Design review: a 67-residue minibinder against a bacterial ferredoxin

The target is a bacterial ferredoxin, one of the small iron-sulfur proteins that carry electrons; the chain shown may be one domain of it.

Target sequence: MDNDPFQSLVKKLKIKPGVKHIFLCADQRRAKCCSYEDGMKSWDYLKNRTAELVREEKINVLRTKANCLRFCFKGPIIVIYPDAVWYHSCTPVVIEKILERHIKQGKVVKEYEINLRFLGKK
Starting binder sequence: DEEVEYEVVLTFERDGDDGETETIELDLTVDEDESDEVIRAYARYIAALLKKSFPNWTLINITVRRL

Here is the predicted structure of the unmutated complex.
Amino acid sequence: MDNDPFQSLVKKLKIKPGVKHIFLCADQRRAKCCSYEDGMKSWDYLKNRTAELVREEKINVLRTKANCLRFCFKGPIIVIYPDAVWYHSCTPVVIEKILERHIKQGKVVKEYEINLRFLGKK
Amino acid sequence: DEEVEYEVVLTFERDGDDGETETIELDLTVDEDESDEVIRAYARYIAALLKKSFPNWTLINITVRRL
């Protein structure tokens, strides 16, 4: 009997080497990084496009909506793991660039990358 | 089409800073019949990913609530 919930998770999510996980800040109870409306537009776009990539191009990518990702400036905000690369101003147009370049080609979209020194101290 | 959403609250303590906590709130979409054990495993997997950006955070609690 398979009683290991982690192995069940791996099977259900199809976690394989190279999988990318996209986190989008779209639930803003205090509207810090962008309006609720803008966050949800970006979330809906991301959800639909990643589903298409998985279905049509067999790209292994996961996404999760987060309330706050601890960077409350120039939202919507995305972080992608395992790369730990952060993006600002993630409108649907920017999300499409991230999907085409970062997810499909492995190339950071530097125009919208957040410098990690910003997340630390000056 | 038999998917449901769960609110998952991850609570972290910063290493070396007793008493201060941080939370990350997530919406997880899972199959309607998914077990609590698998949902919590999913939460722990996400916490491990987040540790890449917050290496001095230690996960101390997971709260799961069906939406």

The starting design meets the target with two elements. Its second strand runs along a target strand, pairing backbone to backbone through Glu25 with the target's Asn67 and through Asp27 with Lys65. Its first helix covers a largely nonpolar surface: Val38, Ala41 and Tyr42 lie near the target's Pro5, Leu9 and Leu13, while Ile46, Leu49, Leu50 and Ser53 reach Phe23, Tyr81 and Trp86. Acidic binder residues face basic target ones, as in Glu34 with Lys12. All structures and outcomes here are computed, not measured: a model predicts each complex, and its scoring of the interface decides how a mutation is judged.

Each variant is compared with the reference, the best design so far, which at first is the starting design.

1. The first variant is E7R + L50F. Glu7, on the first strand, forms a salt bridge with the target's Arg29; Leu50, on the helix, touches only Tyr81. The variant scores above the reference and replaces it, so both mutations carry forward. Phe50 now reaches Phe23, Leu69, Val79, Tyr81 and Trp86, while Arg7 has only loose contacts. A likely reason is that the larger aromatic side chain covers more nonpolar surface, though the two mutations are not separated.

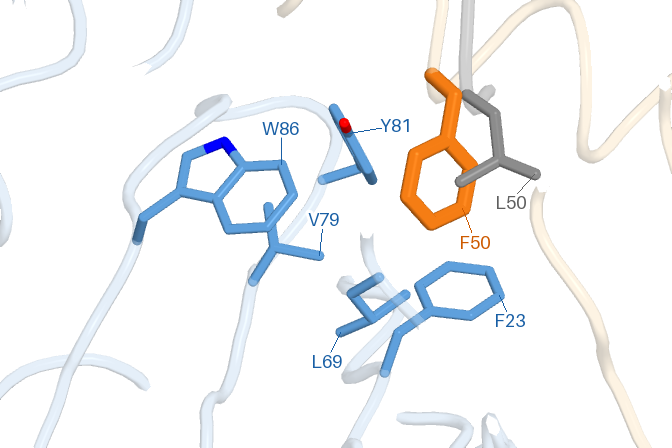
L50F, with the old side chain in gray, the new one in orange, and the target's Phe23, Leu69, Val79, Tyr81 and Trp86 in blue. The close-ups each come from a single predicted structure, whose polar contacts are dashed; the text counts only contacts that most of the models share.

2. Next comes R7L + E34H + F54M. Arg7 has only loose contacts, Glu34 in a loop forms a salt bridge with the target's Lys12, and Phe54, just after the helix, rests on Trp86 and Leu119. The variant scores below the reference, which stays. His34 contacts Leu9 instead of Lys12, Met54 holds no lasting contact, and the binder shifts so that Asp27, rather than Glu25, pairs with Asn67. Losing a negative charge beside a lysine probably hurts, but the shift and the other mutations blur the cause.

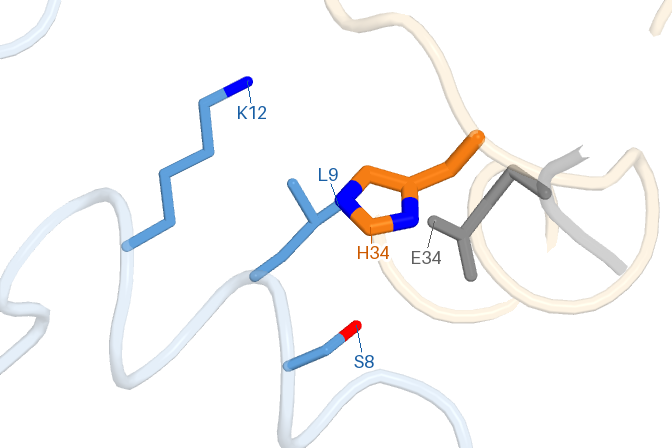
E34H beside the target's Ser8, Leu9 and Lys12.

3. This variant combines E2N + Y45R + F54Y. Glu2 touches nothing; Tyr45, mid-helix, packs against the target's Phe6, Ile15 and His21 and hydrogen-bonds to His21; Phe54 sits on Trp86 and Leu119. The modelled interface deteriorates badly, and the reference is kept. Arg45 finds no stable partner, Tyr54 only grazes Arg70, and the binder moves. A charged side chain is probably a poor replacement for an aromatic one in this mostly nonpolar pocket.

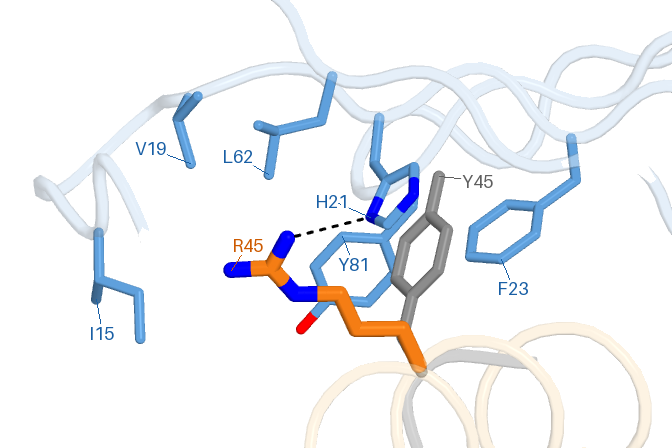
Y45R, with the old binder laid onto the new pose, near the target's Ile15, Val19, His21, Phe23, Leu62 and Tyr81.

4. L49F + W57Y changes two hydrophobic positions. Leu49, on the helix, packs on the target's His21, Phe23 and Tyr81; Trp57, in a loop, is only loosely near Arg70 and Lys122. The pair is predicted to destabilize the complex, and the reference stands. Phe49 keeps Tyr81 and gains Pro82 but loses His21 and Phe23, and Tyr57 touches nothing. The bulkier ring at 49 may simply be too large to settle where leucine did.

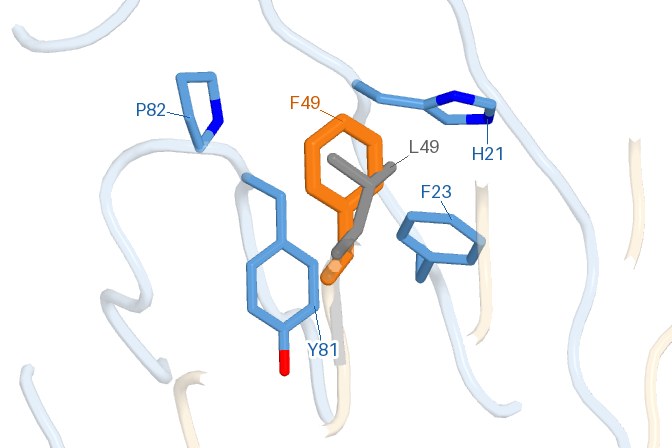
L49F and the target's His21, Phe23, Tyr81 and Pro82.

5. D31S + F54V alters two loop residues. Asp31 forms a salt bridge with the target's Lys12, and Phe54 packs on Trp86 and Leu119. The result scores below the reference, so neither mutation is kept. Both new residues lack lasting target contacts. Serine has no charge to offer a lysine, and valine is much smaller than phenylalanine; either loss could contribute.

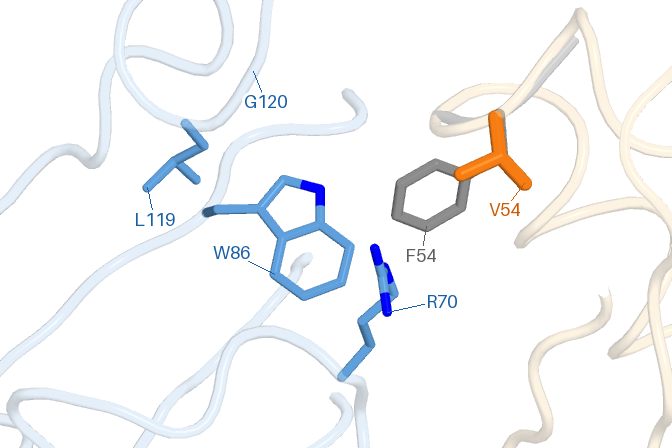
F54V near the target's Arg70, Trp86, Leu119 and Gly120.

6. I24L + E25P + Y42L touches the second strand and the helix. Ile24 only skims the target's Cys68 and Leu69. Glu25 forms a salt bridge with Arg29 and pairs through its backbone with Asn67 and Cys68, and Tyr42 packs on Leu9 and Leu13. The score is about level with the reference, which is retained. Leu24 and Pro25 now lie against Arg70, Leu42 keeps only Leu9, and the shifted strand pairs Asp27 with Asn67. Gains and losses seem roughly to cancel.

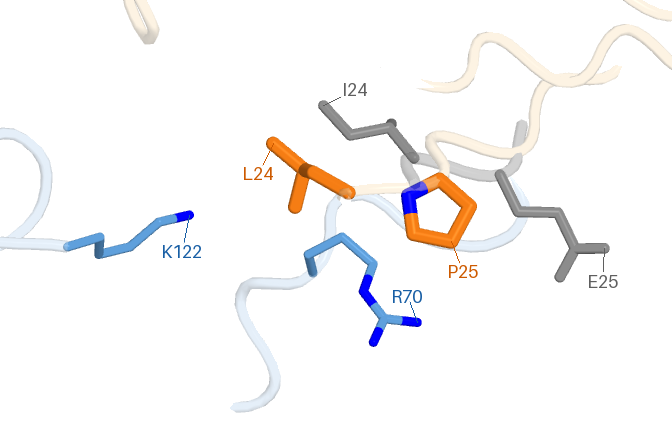
I24L and E25P, with the old binder laid onto the new pose, near the target's Arg70 and Lys122.

7. In R7A + F50Y, Arg7 starts with loose contacts only, while Phe50 packs on the target's Phe23, Leu69, Val79, Tyr81 and Trp86. The complex is predicted to be strongly destabilized, and the reference remains. Tyr50 keeps every one of those neighbors except Leu69, and Ala7 touches nothing. The added hydroxyl may be unwelcome among nonpolar side chains, but the modest contact changes do not fully explain so large a drop.

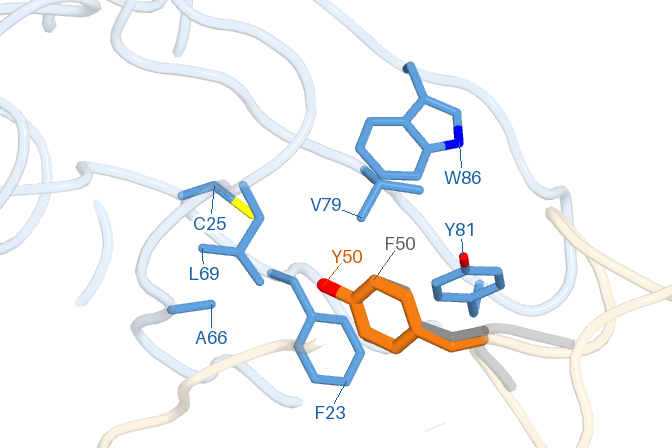
F50Y among the target's Phe23, Cys25, Ala66, Leu69, Val79, Tyr81 and Trp86.

8. D27N + I46L + L49Q spans strand and helix. The binder's Asp27 has a salt bridge with Lys65 and a hydrogen bond to Asn67, but also lies near the target's own Asp27, a like charge. Ile46 packs on Phe23, and Leu49 on His21, Phe23 and Tyr81. The modelled interface deteriorates, leaving the reference in place. Asn27 keeps its hydrogen bonds without the salt bridge, Leu46 still meets Phe23, and Gln49 retains only Tyr81. A polar side chain at 49 is a plausible weakness, as is the lost charge at 27.

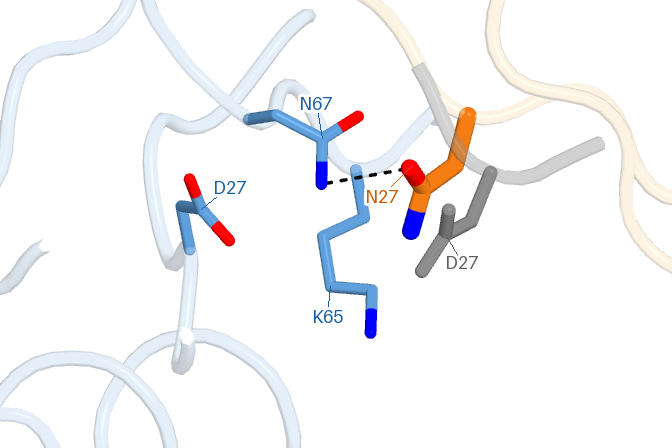
D27N beside the target's Asp27, Lys65 and Asn67.

9. D17S + F50L + F54Y returns position 50 to its starting residue. Asp17 touches nothing, Phe50 has its five nonpolar and aromatic neighbors, and Phe54 packs on the target's Trp86 and Leu119. This scores below the reference, which continues unchanged. Leu50 contacts only Tyr81, whereas Tyr54 keeps Trp86 and its side chain hydrogen-bonds to the backbone of Leu69. The smaller residue at 50 probably costs more than the new hydrogen bond returns.

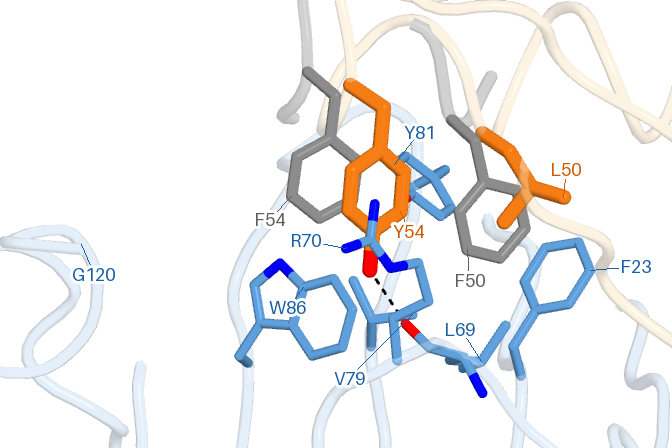
F50L and F54Y with the target's Phe23, Leu69, Arg70, Val79, Tyr81, Trp86 and Gly120.

10. E25P + F54Y pairs two mutations already seen in other company. Glu25 holds Arg29 by a salt bridge and pairs through its backbone with Asn67 and Cys68; Phe54 packs on Trp86 and Leu119. No clear change is predicted, and the reference is not replaced. Pro25 keeps a backbone hydrogen bond with Asn67 and packs on Cys68, Tyr54 stays on Trp86, and Thr23's backbone gains a hydrogen bond to Arg70. These may offset the lost salt bridge.

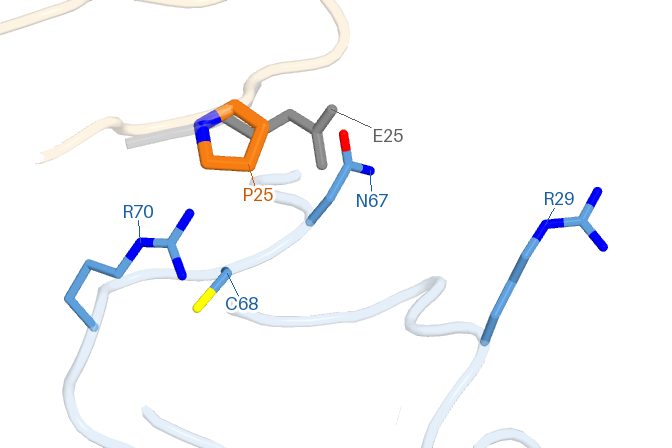
E25P near the target's Arg29, Asn67, Cys68 and Arg70.

11. E22Y + F50M changes a strand residue lying against the target's Arg70 and the helix residue Phe50, with its five neighbors. The variant scores below the reference, which holds. Tyr22 stays on Arg70 and its side chain hydrogen-bonds to Leu69's backbone, but Met50 touches only Phe23 and Tyr81. The lost aromatic coverage at 50 is the likelier problem, though the mutations are not tested apart.

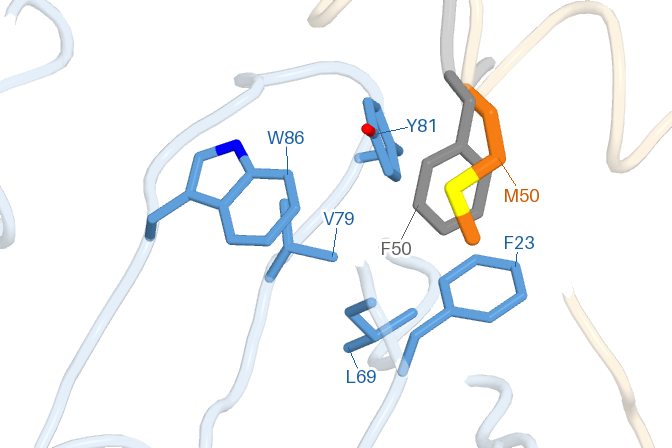
F50M with the target's Phe23, Leu69, Val79, Tyr81 and Trp86.

12. E3L + R14Q + E32L removes three charges. Glu3 and Glu32, both in loops, have no steady target contact, and Arg14, on the first strand, is only loosely near Lys121 and Lys122. The variant is predicted to stabilize the complex and becomes the new reference, with all three mutations carried forward. Leu32 packs on Leu13, Leu3 lies loosely near Lys47, and Gln14 touches nothing. Nonpolar contact at 32 is a reasonable explanation, but the strand also shifts to pair Asp27 with Asn67, much as in variant 2, so the credit stays shared.

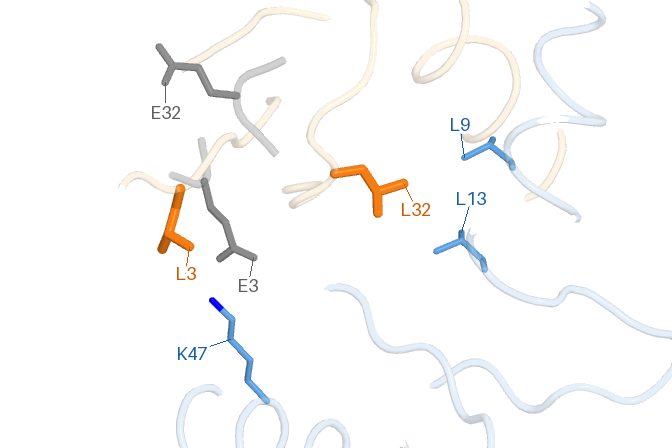
E3L and E32L, with the old binder laid onto the new pose, near the target's Leu9, Leu13 and Lys47.

13. D31Y + L49I + F50I follows. In the new reference Asp31 forms salt bridges with the target's Lys47 and Arg63, Leu49 packs on His21, Phe23 and Tyr81, and Phe50 keeps its five neighbors. The interface scores far below the reference, which is retained. Tyr31 has only loose contacts near Lys12 and Lys14, Ile49 loses His21, and Ile50 merely brushes Tyr81. Lost charge pairing and lost aromatic coverage both fit the result.

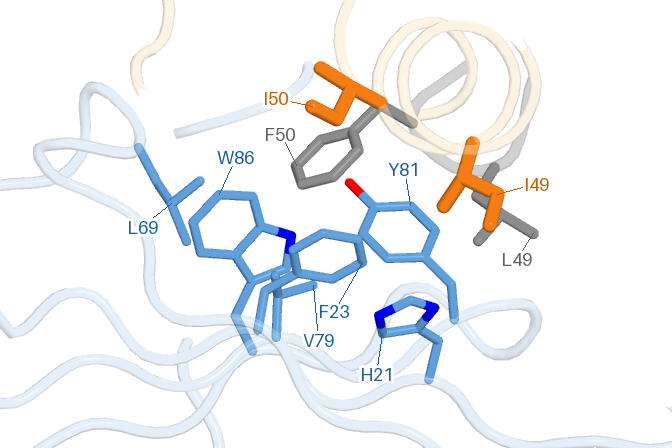
L49I and F50I with the target's His21, Phe23, Leu69, Val79, Tyr81 and Trp86.

14. T29Q + F50W + S53M acts on strand and helix. Thr29 pairs with Lys65 and hydrogen-bonds to Asn67; Phe50 covers its five neighbors; Ser53 hydrogen-bonds to Tyr81 and Trp86. A large predicted destabilization results, and the reference stays. Gln29 bonds to Lys65 but not Asn67, Trp50 keeps only Phe23 and Leu69, and Met53 still packs on Tyr81 and Trp86 without hydrogen bonds. Methionine cannot replace serine's hydroxyl, which may be part of the loss.

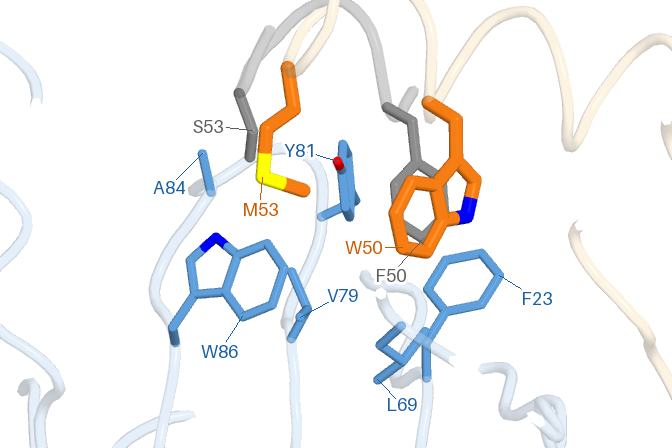
F50W and S53M with the target's Phe23, Leu69, Val79, Tyr81, Ala84 and Trp86.

15. L26Q + E37D + F50W tries tryptophan again with different partners. Leu26, on the second strand, packs on the target's Leu69; Glu37, on the helix, lies against Pro5; Phe50 is as before. Again the score falls far below the reference, which persists. Trp50 keeps all five neighbors this time, while Gln26 and Asp37 have only slight contacts. Contacts at 50 therefore cannot explain the drop; a polar residue facing Leu69 may contribute.

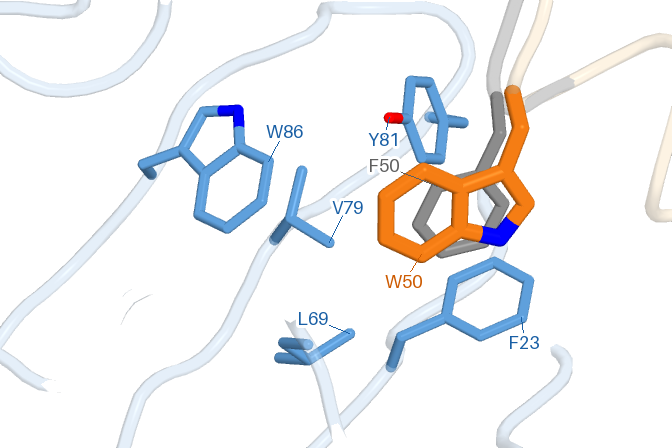
F50W with the target's Phe23, Leu69, Val79, Tyr81 and Trp86.

16. V38R + S53T modifies the helix twice. Val38 packs on the target's Pro5 and Leu9, and Ser53 hydrogen-bonds to Tyr81 and Trp86. The pair scores below the reference, so neither is adopted. Yet Arg38 keeps both neighbors and adds a hydrogen bond to Ser8, and Thr53 preserves serine's contacts. Elsewhere Thr29 loses its hydrogen bond to Asn67 and Phe54 its contact with Phe71; the contacts give no firm reason for the decline.

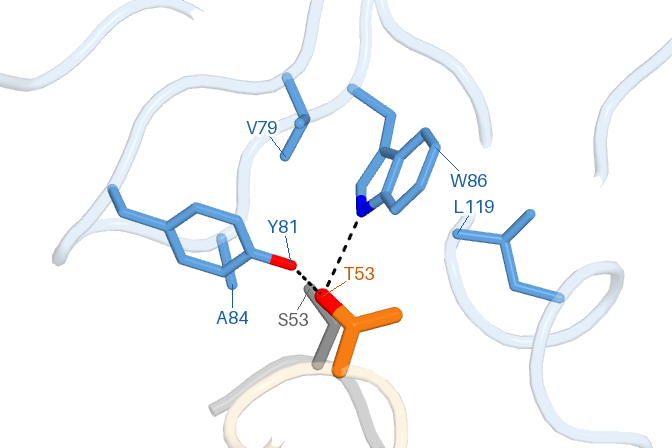
S53T near the target's Val79, Tyr81, Ala84, Trp86 and Leu119.

The overall best is the design from variant 12, carrying E3L, E7R, R14Q, E32L and L50F. It scores far above the starting design, and its interface is predicted with confidence.

Final binder sequence: DELVEYRVVLTFEQDGDDGETETIELDLTVDLDESDEVIRAYARYIAALFKKSFPNWTLINITVRRL

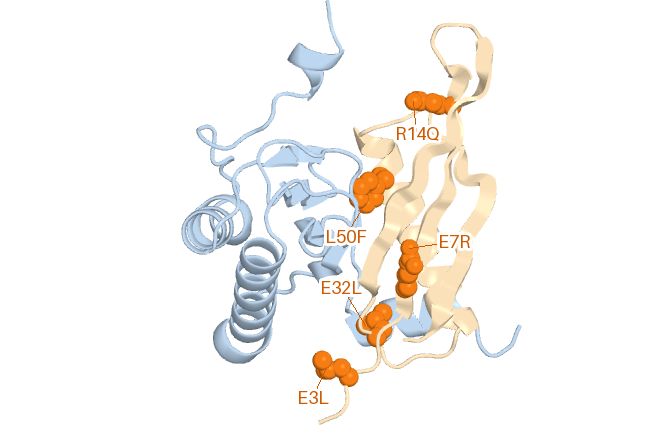
The whole final complex, with the target in pale blue, the binder in pale orange, and side chains that differ from the start as orange spheres.

What this target wants from a binder, as far as the predictions go, is a nonpolar helix face flanked by well-placed acids. Position 50 is central: phenylalanine is favored over the leucine, isoleucine, methionine, tyrosine and tryptophan tried there, although every comparison includes other mutations. Leucine is favored at 49, where phenylalanine, glutamine and isoleucine all appear in weaker variants. Position 45 suits an aromatic residue better than arginine, and 26 appears to prefer a nonpolar one.

Around that core, the predictions favor acids at 31 and 34, facing the target's lysines and Arg63, and serine at 53, near Tyr81 and Trp86. Leucine at 32 is promising beside Leu13, with its share of the gain unresolved. Positions 25 and 54 look more forgiving: proline at 25 twice leaves the score level, once alongside tyrosine at 54, though methionine and valine at 54 occur only in weaker variants. The main things to avoid are charged or polar side chains against the nonpolar patch, undersized replacements for Phe50, and the loss of acids that face basic target residues.